The target was the methylated-DNA--protein-cysteine methyltransferase of Marinomonas.

Target sequence: MTNQPIDRFKSQVLLILSEIPKGECIAYGELAKLAGFPGYARQVGQLMKNLPKDTKLPWHRVVNAQRRISFAENTDGYLRQKERLEQEGWLIVGTRLTNHTPPSRQKPEQSQ

Starting nanobody (VHH), numbered sequentially along the chain: QVQLVESGGGLVQPGGSLRLSCAASGFRLLFSVSTWVRQAPGKGPEWIADIVGGITTYRDDSTKGRFTISRDNAKNTLYLQMTSLKPEDTALYYCTARRLYVSPYGGPSDYRGPGTQVTVSS

Folding the sequences together gives this model.
Amino acid sequence: MTNQPIDRFKSQVLLILSEIPKGECIAYGELAKLAGFPGYARQVGQLMKNLPKDTKLPWHRVVNAQRRISFAENTDGYLRQKERLEQEGWLIVGTRLTNHTPPSRQKPEQSQ
Amino acid sequence: QVQLVESGGGLVQPGGSLRLSCAASGFRLLFSVSTWVRQAPGKGPEWIADIVGGITTYRDDSTKGRFTISRDNAKNTLYLQMTSLKPEDTALYYCTARRLYVSPYGGPSDYRGPGTQVTVSS
Repeated sequence: MTNQPIDRFKSQVLLILSEIPKGECIAYGELAKLAGFPGYARQVGQLMKNLPKDTKLPWHRVVNAQRRISFAENTDGYLRQKERLEQEGWLIVGTRLTNHTPPSRQKPEQSQ
Repeated sequence: QVQLVESGGGLVQPGGSLRLSCAASGFRLLFSVSTWVRQAPGKGPEWIADIVGGITTYRDDSTKGRFTISRDNAKNTLYLQMTSLKPEDTALYYCTARRLYVSPYGGPSDYRGPGTQVTVSS
């Protein structure tokens, strides 16, 4: 028995994905790197696209390297991701995730 | 809240060995690029090695093959195993960690410890 690289890739990506903390985000390439597969950003993106629509995995916390939603503005994917990100404290301008202090928090939070 | 604390340094004879530890608190090293760096007096920093996603990268030819980076995720601790030490290895050794997640609330993504002194002398 030898795990195929693609099987290990999927399982590691899903594990890392499941552990992204609420309110935090990571780029596709950095997620791939944490999974042990540097350079696999496109494959991470493909895996995200193939998740079931009713998944409970926090796919919305994965963005591109420029901290932008990868879906075109006002598509279904964009609207779903934007809504979830806003619920977790992000300010979205166009496709870009920007830093802000939520109304219930008036000071910068220290990195965790 | 985030702390990195190095230990294990000291005085050692040429040819000797030391194991440095960097204990992290306030975040998990598993989700970082974790690095050992050294700096001798009057010199710039020298990046020795890093680990991310279970993959190690050695960045300093003069220590390659003699120094080994590793990480114990359960103890949230980074290690540098040093062997065949030379007087040229005398330096302050410190660890750094760069978080790969970003937060809307800000805060630093890069952390470094105060370091532990390694002195290699007869």

All structures were predicted, and every judgement of binding rested on their computed interfaces rather than on measurement.

## Candidate 1: P104A

The first substitution, P104A, replaced a CDR3 proline that lay against target Gly89 and Trp90 and shared a backbone hydrogen bond with target His100. The predicted interface was plausibly more stable, and this candidate became the parent for subsequent substitutions. Ala104 kept both packing partners, but its backbone now bonded to target Gly23 and Asn99, while binder Val102 and Tyr105 lost their packing against target Cys25 and Pro102, respectively. Replacing proline frees a backbone NH, which may have let the loop pair better with the target.

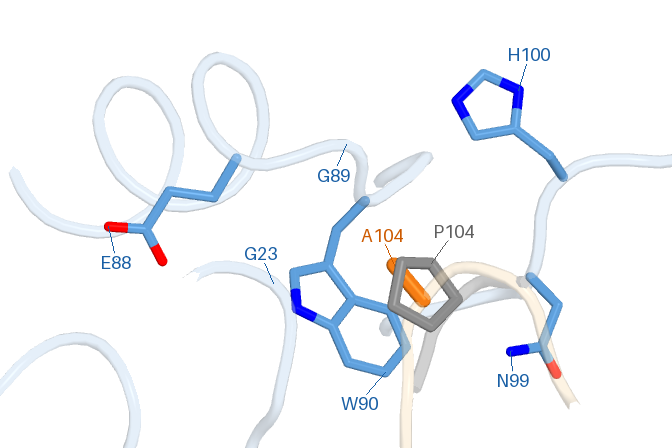
P104A, with the old side chain in gray, the new one in orange, and target residues including Gly23, Gly89, Trp90 and Asn99 in blue. Here and below, any dashes link polar atoms that lie close in one sampled model; the discussion ignores those that don't recur across predictions.

## Candidate 2: Y101L

Y101L exchanged the CDR3 tyrosine that covered target Ile20, Pro21, Glu24 and Ile26. According to the prediction, it made the binder better at holding the target, and it was carried forward. Leu101 met the same residues, and binder Phe31 gained contact with target Ile20. A smaller aliphatic side chain probably fitted this largely nonpolar patch more comfortably.

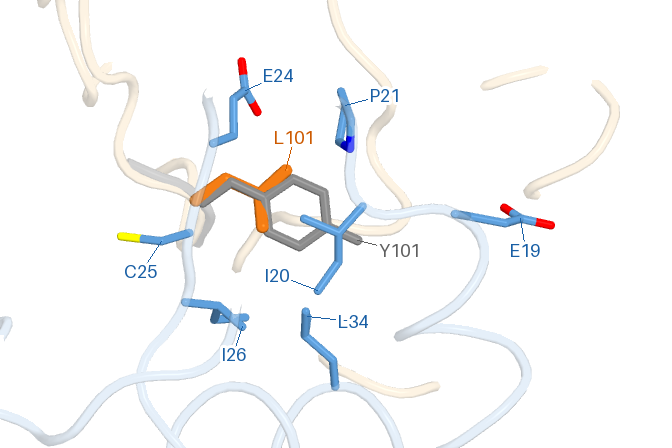
Y101L beside target Ile20, Pro21, Glu24 and Ile26.

## Candidate 3: V52Q

In CDR2, V52Q altered a valine resting on target Lys33. It left the modelled hold looser than the parent's and was discarded. Gln52 retained that contact and hydrogen-bonded to target Glu30, but binder Ile55, Leu100 and Leu101 lost target Gly36, Glu30 and Ile20, respectively. The new bond, even with some added packing elsewhere, apparently did not repay these losses.

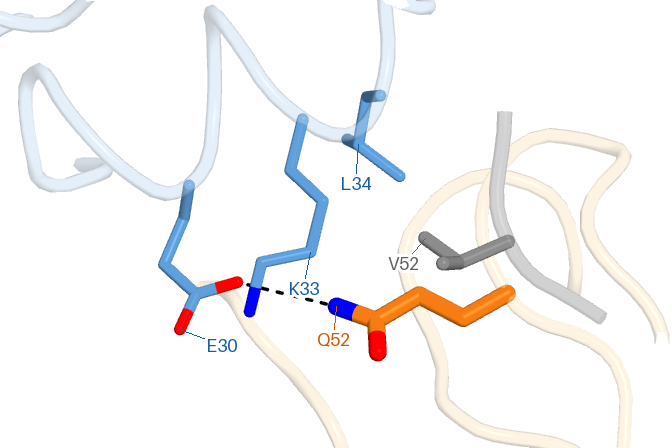
V52Q with target Glu30, Lys33 and Leu34.

## Candidate 4: S32F

S32F enlarged a CDR1 serine that only grazed target Leu34. The computed interface was plausibly less stable, so the parent stood. Phe32 found no lasting partner on the target. The contacts did not explain the decline, although the ring may have been hard to accommodate within the binder.

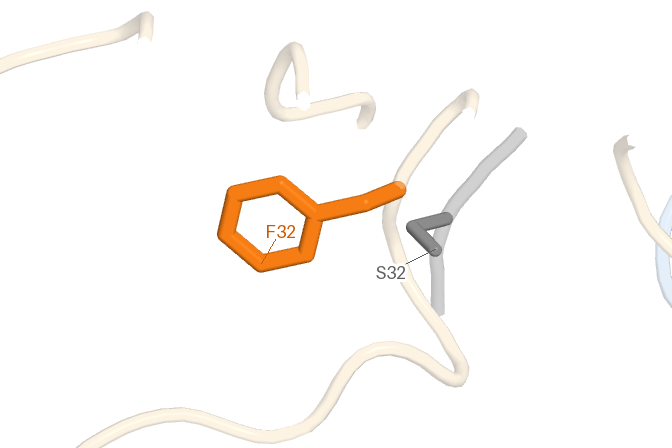
S32F, with no target residue near enough to be drawn.

## Candidate 5: F31R

F31R placed a charge in CDR1, where phenylalanine had lain against target Ile16, Glu19 and Ile20. The binder was predicted to be no better or worse at holding the target, and Phe31 was kept. Arg31 formed a salt bridge with target Glu19 as binder Arg28 lost its own, and binder Arg98 paired with target Glu30. The rearranged charges seemed to offset the lost aromatic packing.

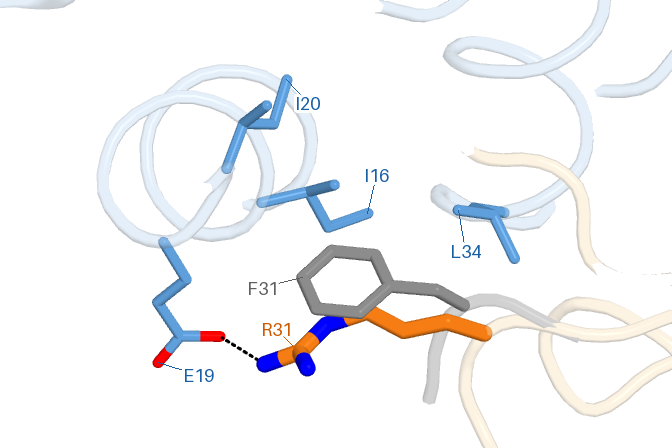
F31R near target Ile16, Glu19 and Ile20.

## Candidate 6: S32L

S32L returned to the serine at the margin of target Leu34. The expected hold was looser than the parent's, and serine stayed. Leu32 made no consistent target contact, although binder Phe31 now reached target Leu34. As with phenylalanine, the contacts gave no clear cause, but the two results suggested little tolerance for hydrophobic bulk here.

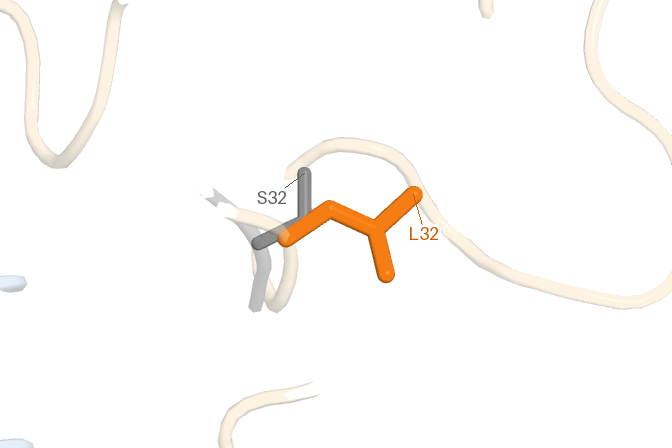
S32L, with no target residue within drawing distance.

## Candidate 7: G53I

G53I added a branched side chain to a CDR2 glycine that skimmed target Lys33, Leu34 and Gly36. The modelled interface was plausibly far less stable, and the candidate was dropped. Ile53 and binder Phe31 both met target Leu34, but binder Val52, Ile55 and Leu100 lost target Lys33, Gly36 and Glu30, respectively. The added volume probably wedged apart closely fitted surfaces.

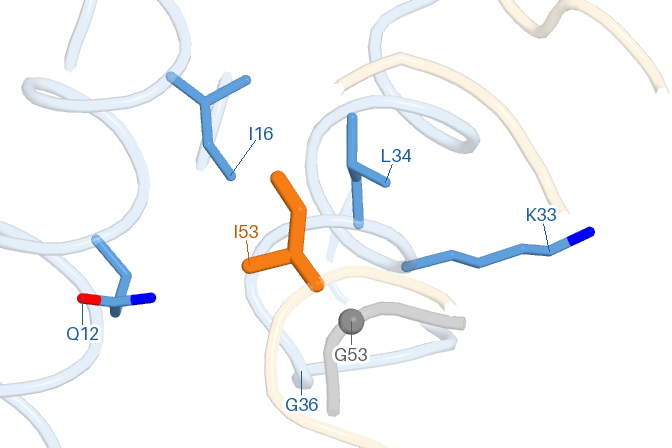
G53I beside target Lys33, Leu34 and Gly36.

## Candidate 8: L100H

L100H replaced the CDR3 leucine in contact with target Glu30 and Leu34. In the prediction, the binder held the target about as well as before, and the parent was unchanged. Binder His100 preserved both contacts, reached target Ile26 and hydrogen-bonded to Glu30. The cost of burying a polar ring may have cancelled these gains.

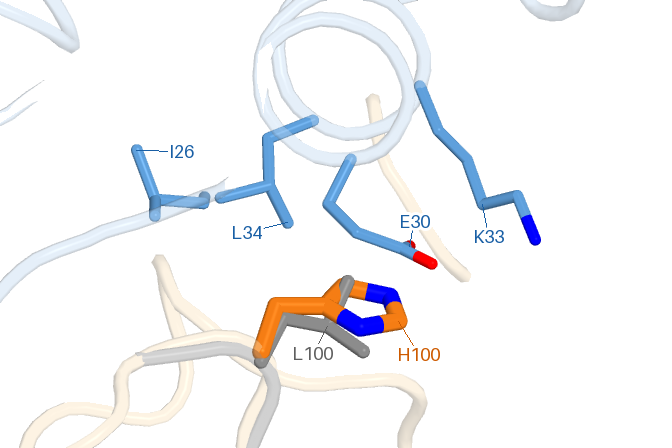
L100H with target Ile26, Glu30 and Leu34.

## Candidate 9: G106Q

Further along CDR3, G106Q changed a glycine that brushed target Asn99. It left the computed hold about as it was and was not adopted. The glutamine made only glancing contact around target Asn99, His100 and Thr101. Binder Val102 regained packing with target Cys25, while binder Tyr105 lost packing with target Gly89. The position appeared too peripheral to matter much.

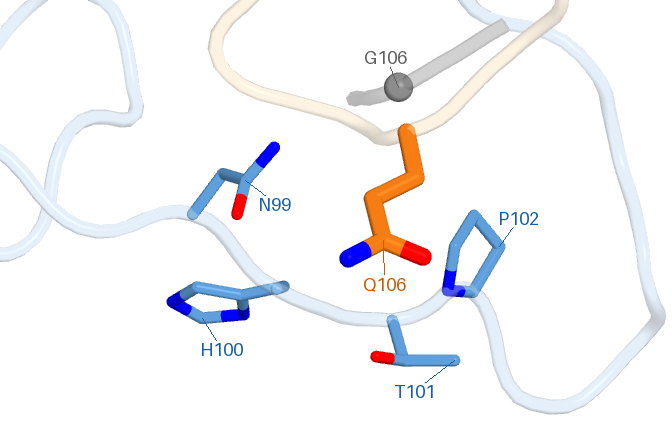
G106Q near target Asn99, His100, Thr101 and Pro102.

## Candidate 10: L30I

L30I moved the branch point of a CDR1 leucine that scarcely reached target Glu19 and Leu34. The predicted interface was plausibly more stable, and this candidate became the parent. Ile30 settled against Ile16 in a target helix, with no other contact changing. The altered shape probably turned a loosely engaged residue into a useful hydrophobic contact.

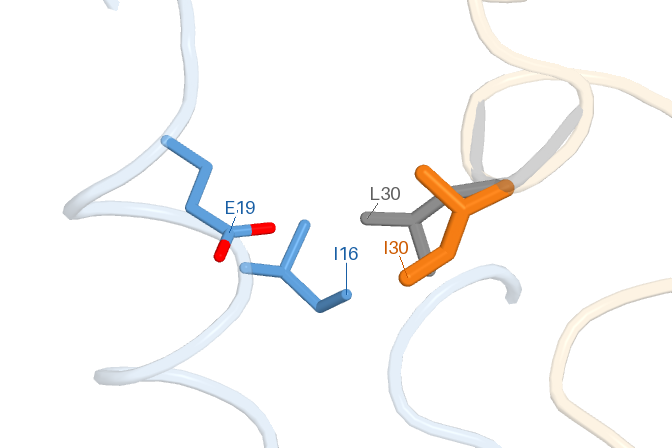
L30I beside target Ile16 and Glu19.

## Candidate 11: L101H

L101H introduced an imidazole ring where leucine had contacted target Ile20, Glu24 and Ile26. According to the prediction, it made the binder much worse at holding the target, and it was rejected. His101 kept Glu24 and Ile26 but lost Ile20. A rigid polar ring was probably a poor match for the two target isoleucines.

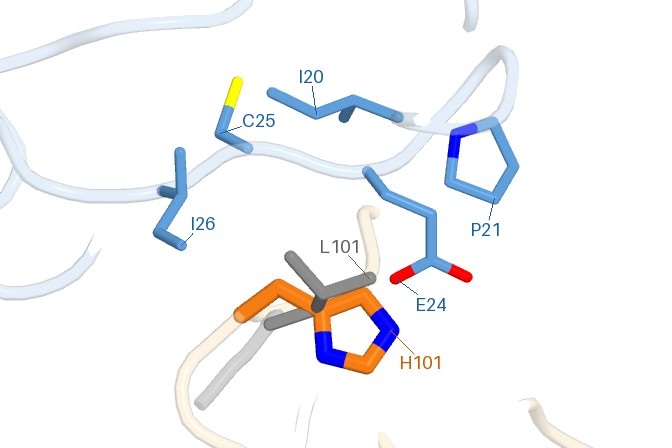
L101H with target Ile20, Glu24 and Ile26.

## Candidate 12: L101N

L101N put an amide of similar size in place of the same leucine, on target Ile20, Glu24 and Ile26. The modelled hold was looser, and the parent remained. Asn101 hydrogen-bonded to Glu24 but gave up the packing against both isoleucines, which suggested that nonpolar contact was worth more here than a polar bond.

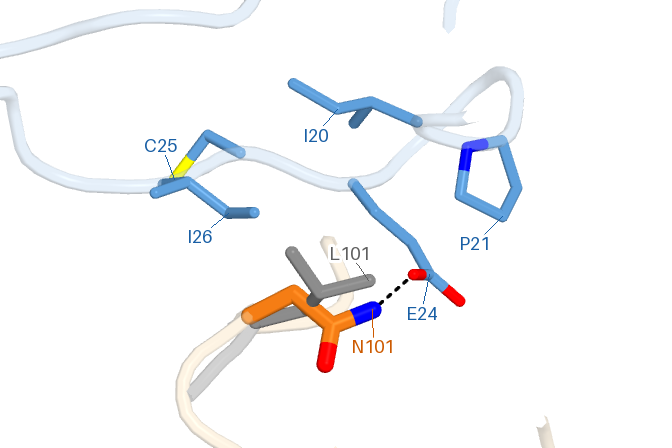
L101N near target Ile20, Glu24 and Ile26.

## Candidate 13: L101V

L101V shortened the side chain facing target Ile20, Glu24 and Ile26. The computed interface was plausibly as stable as before, and leucine was retained. Val101 touched Glu24 and Ile26 but not Ile20. Histidine had kept those same partners, so aliphatic character seemed more important than reaching Ile20.

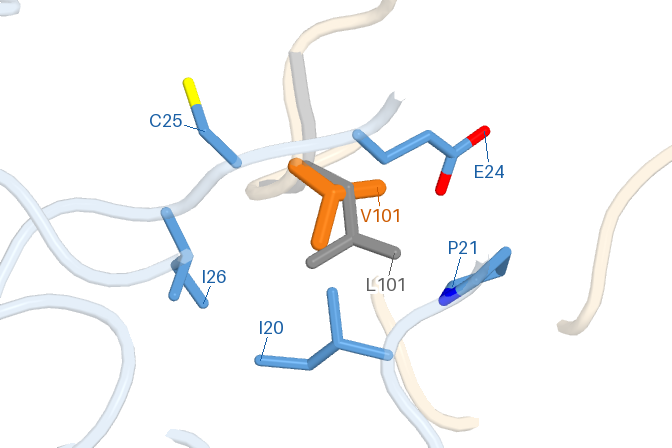
L101V beside target Ile20, Glu24 and Ile26.

## Candidate 14: G53H

G53H revisited the CDR2 glycine, which lightly touched the target from Lys33 to Gly36. The binder was predicted to be far worse at holding the target, and glycine stayed. His53 packed along target Leu34, Ala35 and Gly36, hydrogen-bonding to target Gln12 and the Leu34 backbone. However, binder Ile30 and Ile55 lost target Ile16 and Pro38, respectively. As with isoleucine, local contacts apparently came at the expense of the wider fit.

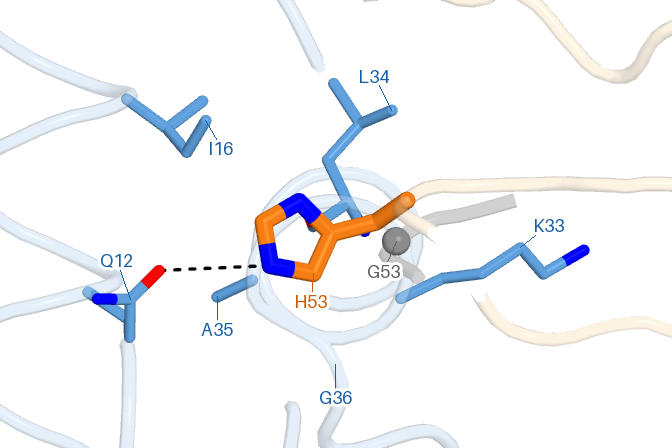
G53H with target Gln12, Leu34, Ala35 and Gly36.

## Candidate 15: S103Y

S103Y enlarged a CDR3 serine in faint contact with target Gly23, Glu24, Trp90 and Asn99. It left the expected hold looser than the parent's and was set aside. Tyr103 lay against Glu24 and bonded through its backbone to Asn99, while binder Phe31 lost target Ile16. Accommodating the ring may have shifted the binder enough to disturb CDR1.

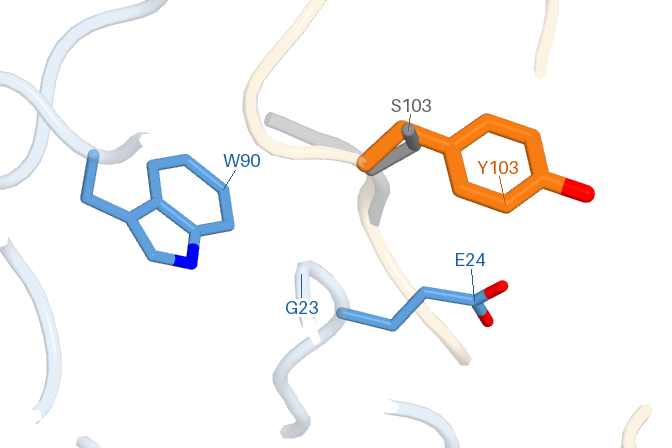
S103Y near target Gly23, Glu24 and Trp90.

## Candidate 16: F31I

F31I removed the CDR1 ring that spanned target Ile16, Glu19 and Ile20. The modelled interface was plausibly less stable, and the parent was kept. Ile31 only grazed target Glu19 and Leu34, although binder Ile30 and Val52 gained contacts. Isoleucine probably lacked the reach of phenylalanine and, unlike arginine, offered no salt bridge in return.

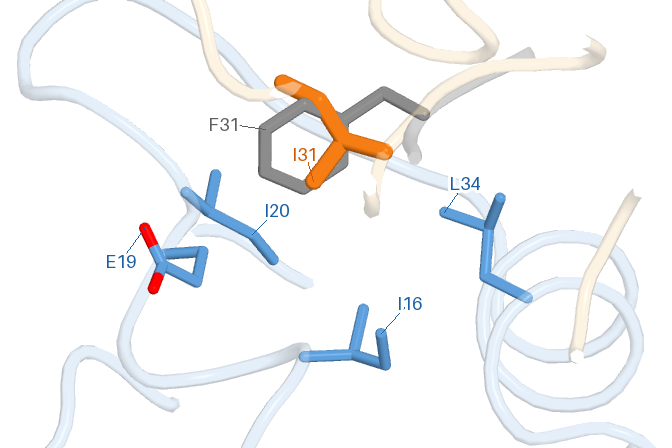
F31I beside target Ile16, Glu19, Ile20 and Leu34.

## Candidate 17: Y105R

Y105R replaced a CDR3 tyrosine at the fringe of target Glu88, Gly89 and Asn99. By prediction, it made the binder neither better nor worse at holding the target, and it was not carried forward. Arg105 merely brushed Asn99 and formed no salt bridge with Glu88, while binder Phe31 lost target Ile16. Neither side chain at position 105 seemed to contribute much.

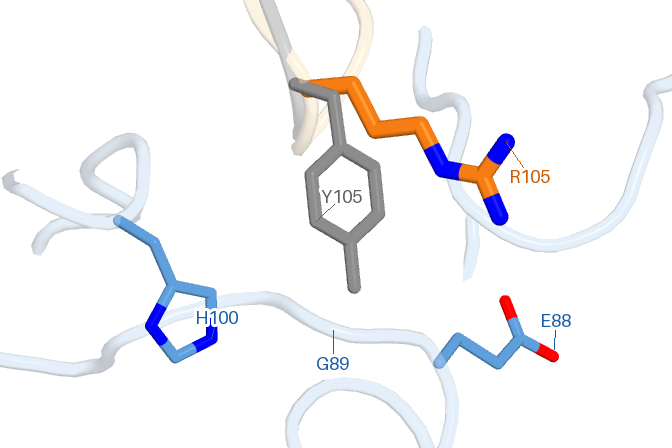
Y105R with target Glu88, Gly89 and His100.

## Candidate 18: I55G

I55G deleted the CDR2 side chain that rested on target Gly36 and Pro38. The computed hold became much looser, and isoleucine was retained. Gly55 had no persistent target contact. Binder Gly54 gained a backbone hydrogen bond with target Leu34, but binder Ile30 and Val52 lost target Ile16 and Lys33, respectively. Ile55 therefore appeared to anchor more than its immediate surroundings.

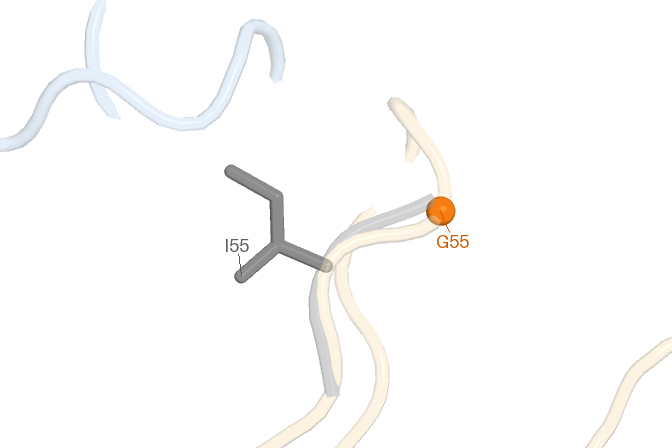
I55G, with the old binder laid onto the new pose and no target residue close enough to be drawn.

## Candidate 19: L101Y

L101Y restored the original tyrosine in place of the leucine on target Ile20, Glu24 and Ile26. The predicted interface was plausibly far less stable, and the reversion was discarded. Tyr101 contacted target Pro21, Glu24 and Ile26 but not Ile20. This agreed with the second candidate and again suggested a patch suited to compact aliphatic side chains.

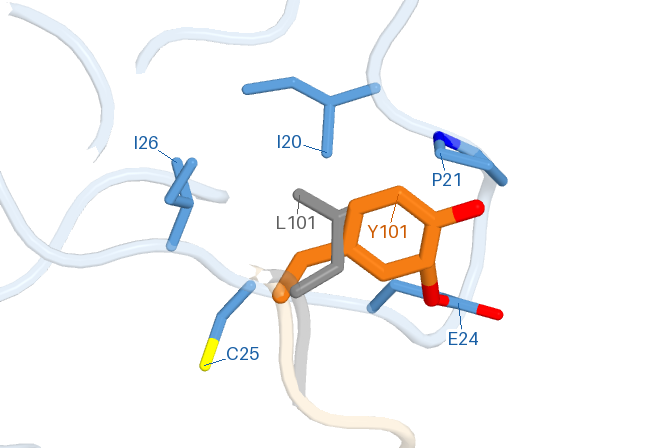
L101Y near target Ile20, Pro21, Glu24 and Ile26.

## The final design and the target's preferences

The best design was candidate 10, carrying L30I/Y101L/P104A. It was predicted to hold the target far better than the starting nanobody, and its interface was modelled with confidence.

Final sequence: QVQLVESGGGLVQPGGSLRLSCAASGFRLIFSVSTWVRQAPGKGPEWIADIVGGITTYRDDSTKGRFTISRDNAKNTLYLQMTSLKPEDTALYYCTARRLLVSAYGGPSDYRGPGTQVTVSS

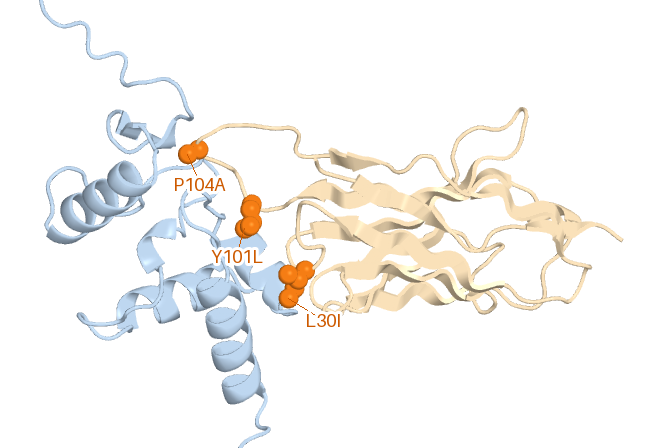
The whole final complex, with the target in pale blue, the binder in pale orange and the side chains that differ from the start as orange spheres.

In CDR3, the predictions favored leucine or valine at position 101, facing target Glu24 and Ile26, and alanine over proline at 104, against target Gly89 and Trp90. Backbone hydrogen bonds joined binder Val102 and Ala104 to target Cys25 and Gly23. In CDR1, they favored Ile30 on target Ile16 and a long side chain at 31, where phenylalanine and arginine were comparable. In CDR2, they favored Val52 on target Lys33, glycine at 53 and Ile55 on target Gly36 and Pro38. Salt bridges from binder Arg28 and Arg99 to target Glu19 and Glu24 accompanied this packing, although neither arginine was varied.

Binder positions 100, 105 and 106 each accepted the one alternative tried, without benefit. The predictions disfavored aromatic or polar residues at 101, added bulk at 32, 53 and 103, glutamine at 52, isoleucine at 31 and removal of the side chain at 55. Overall, they favored well-fitted nonpolar packing and backbone pairing over new side-chain hydrogen bonds that displaced existing contacts.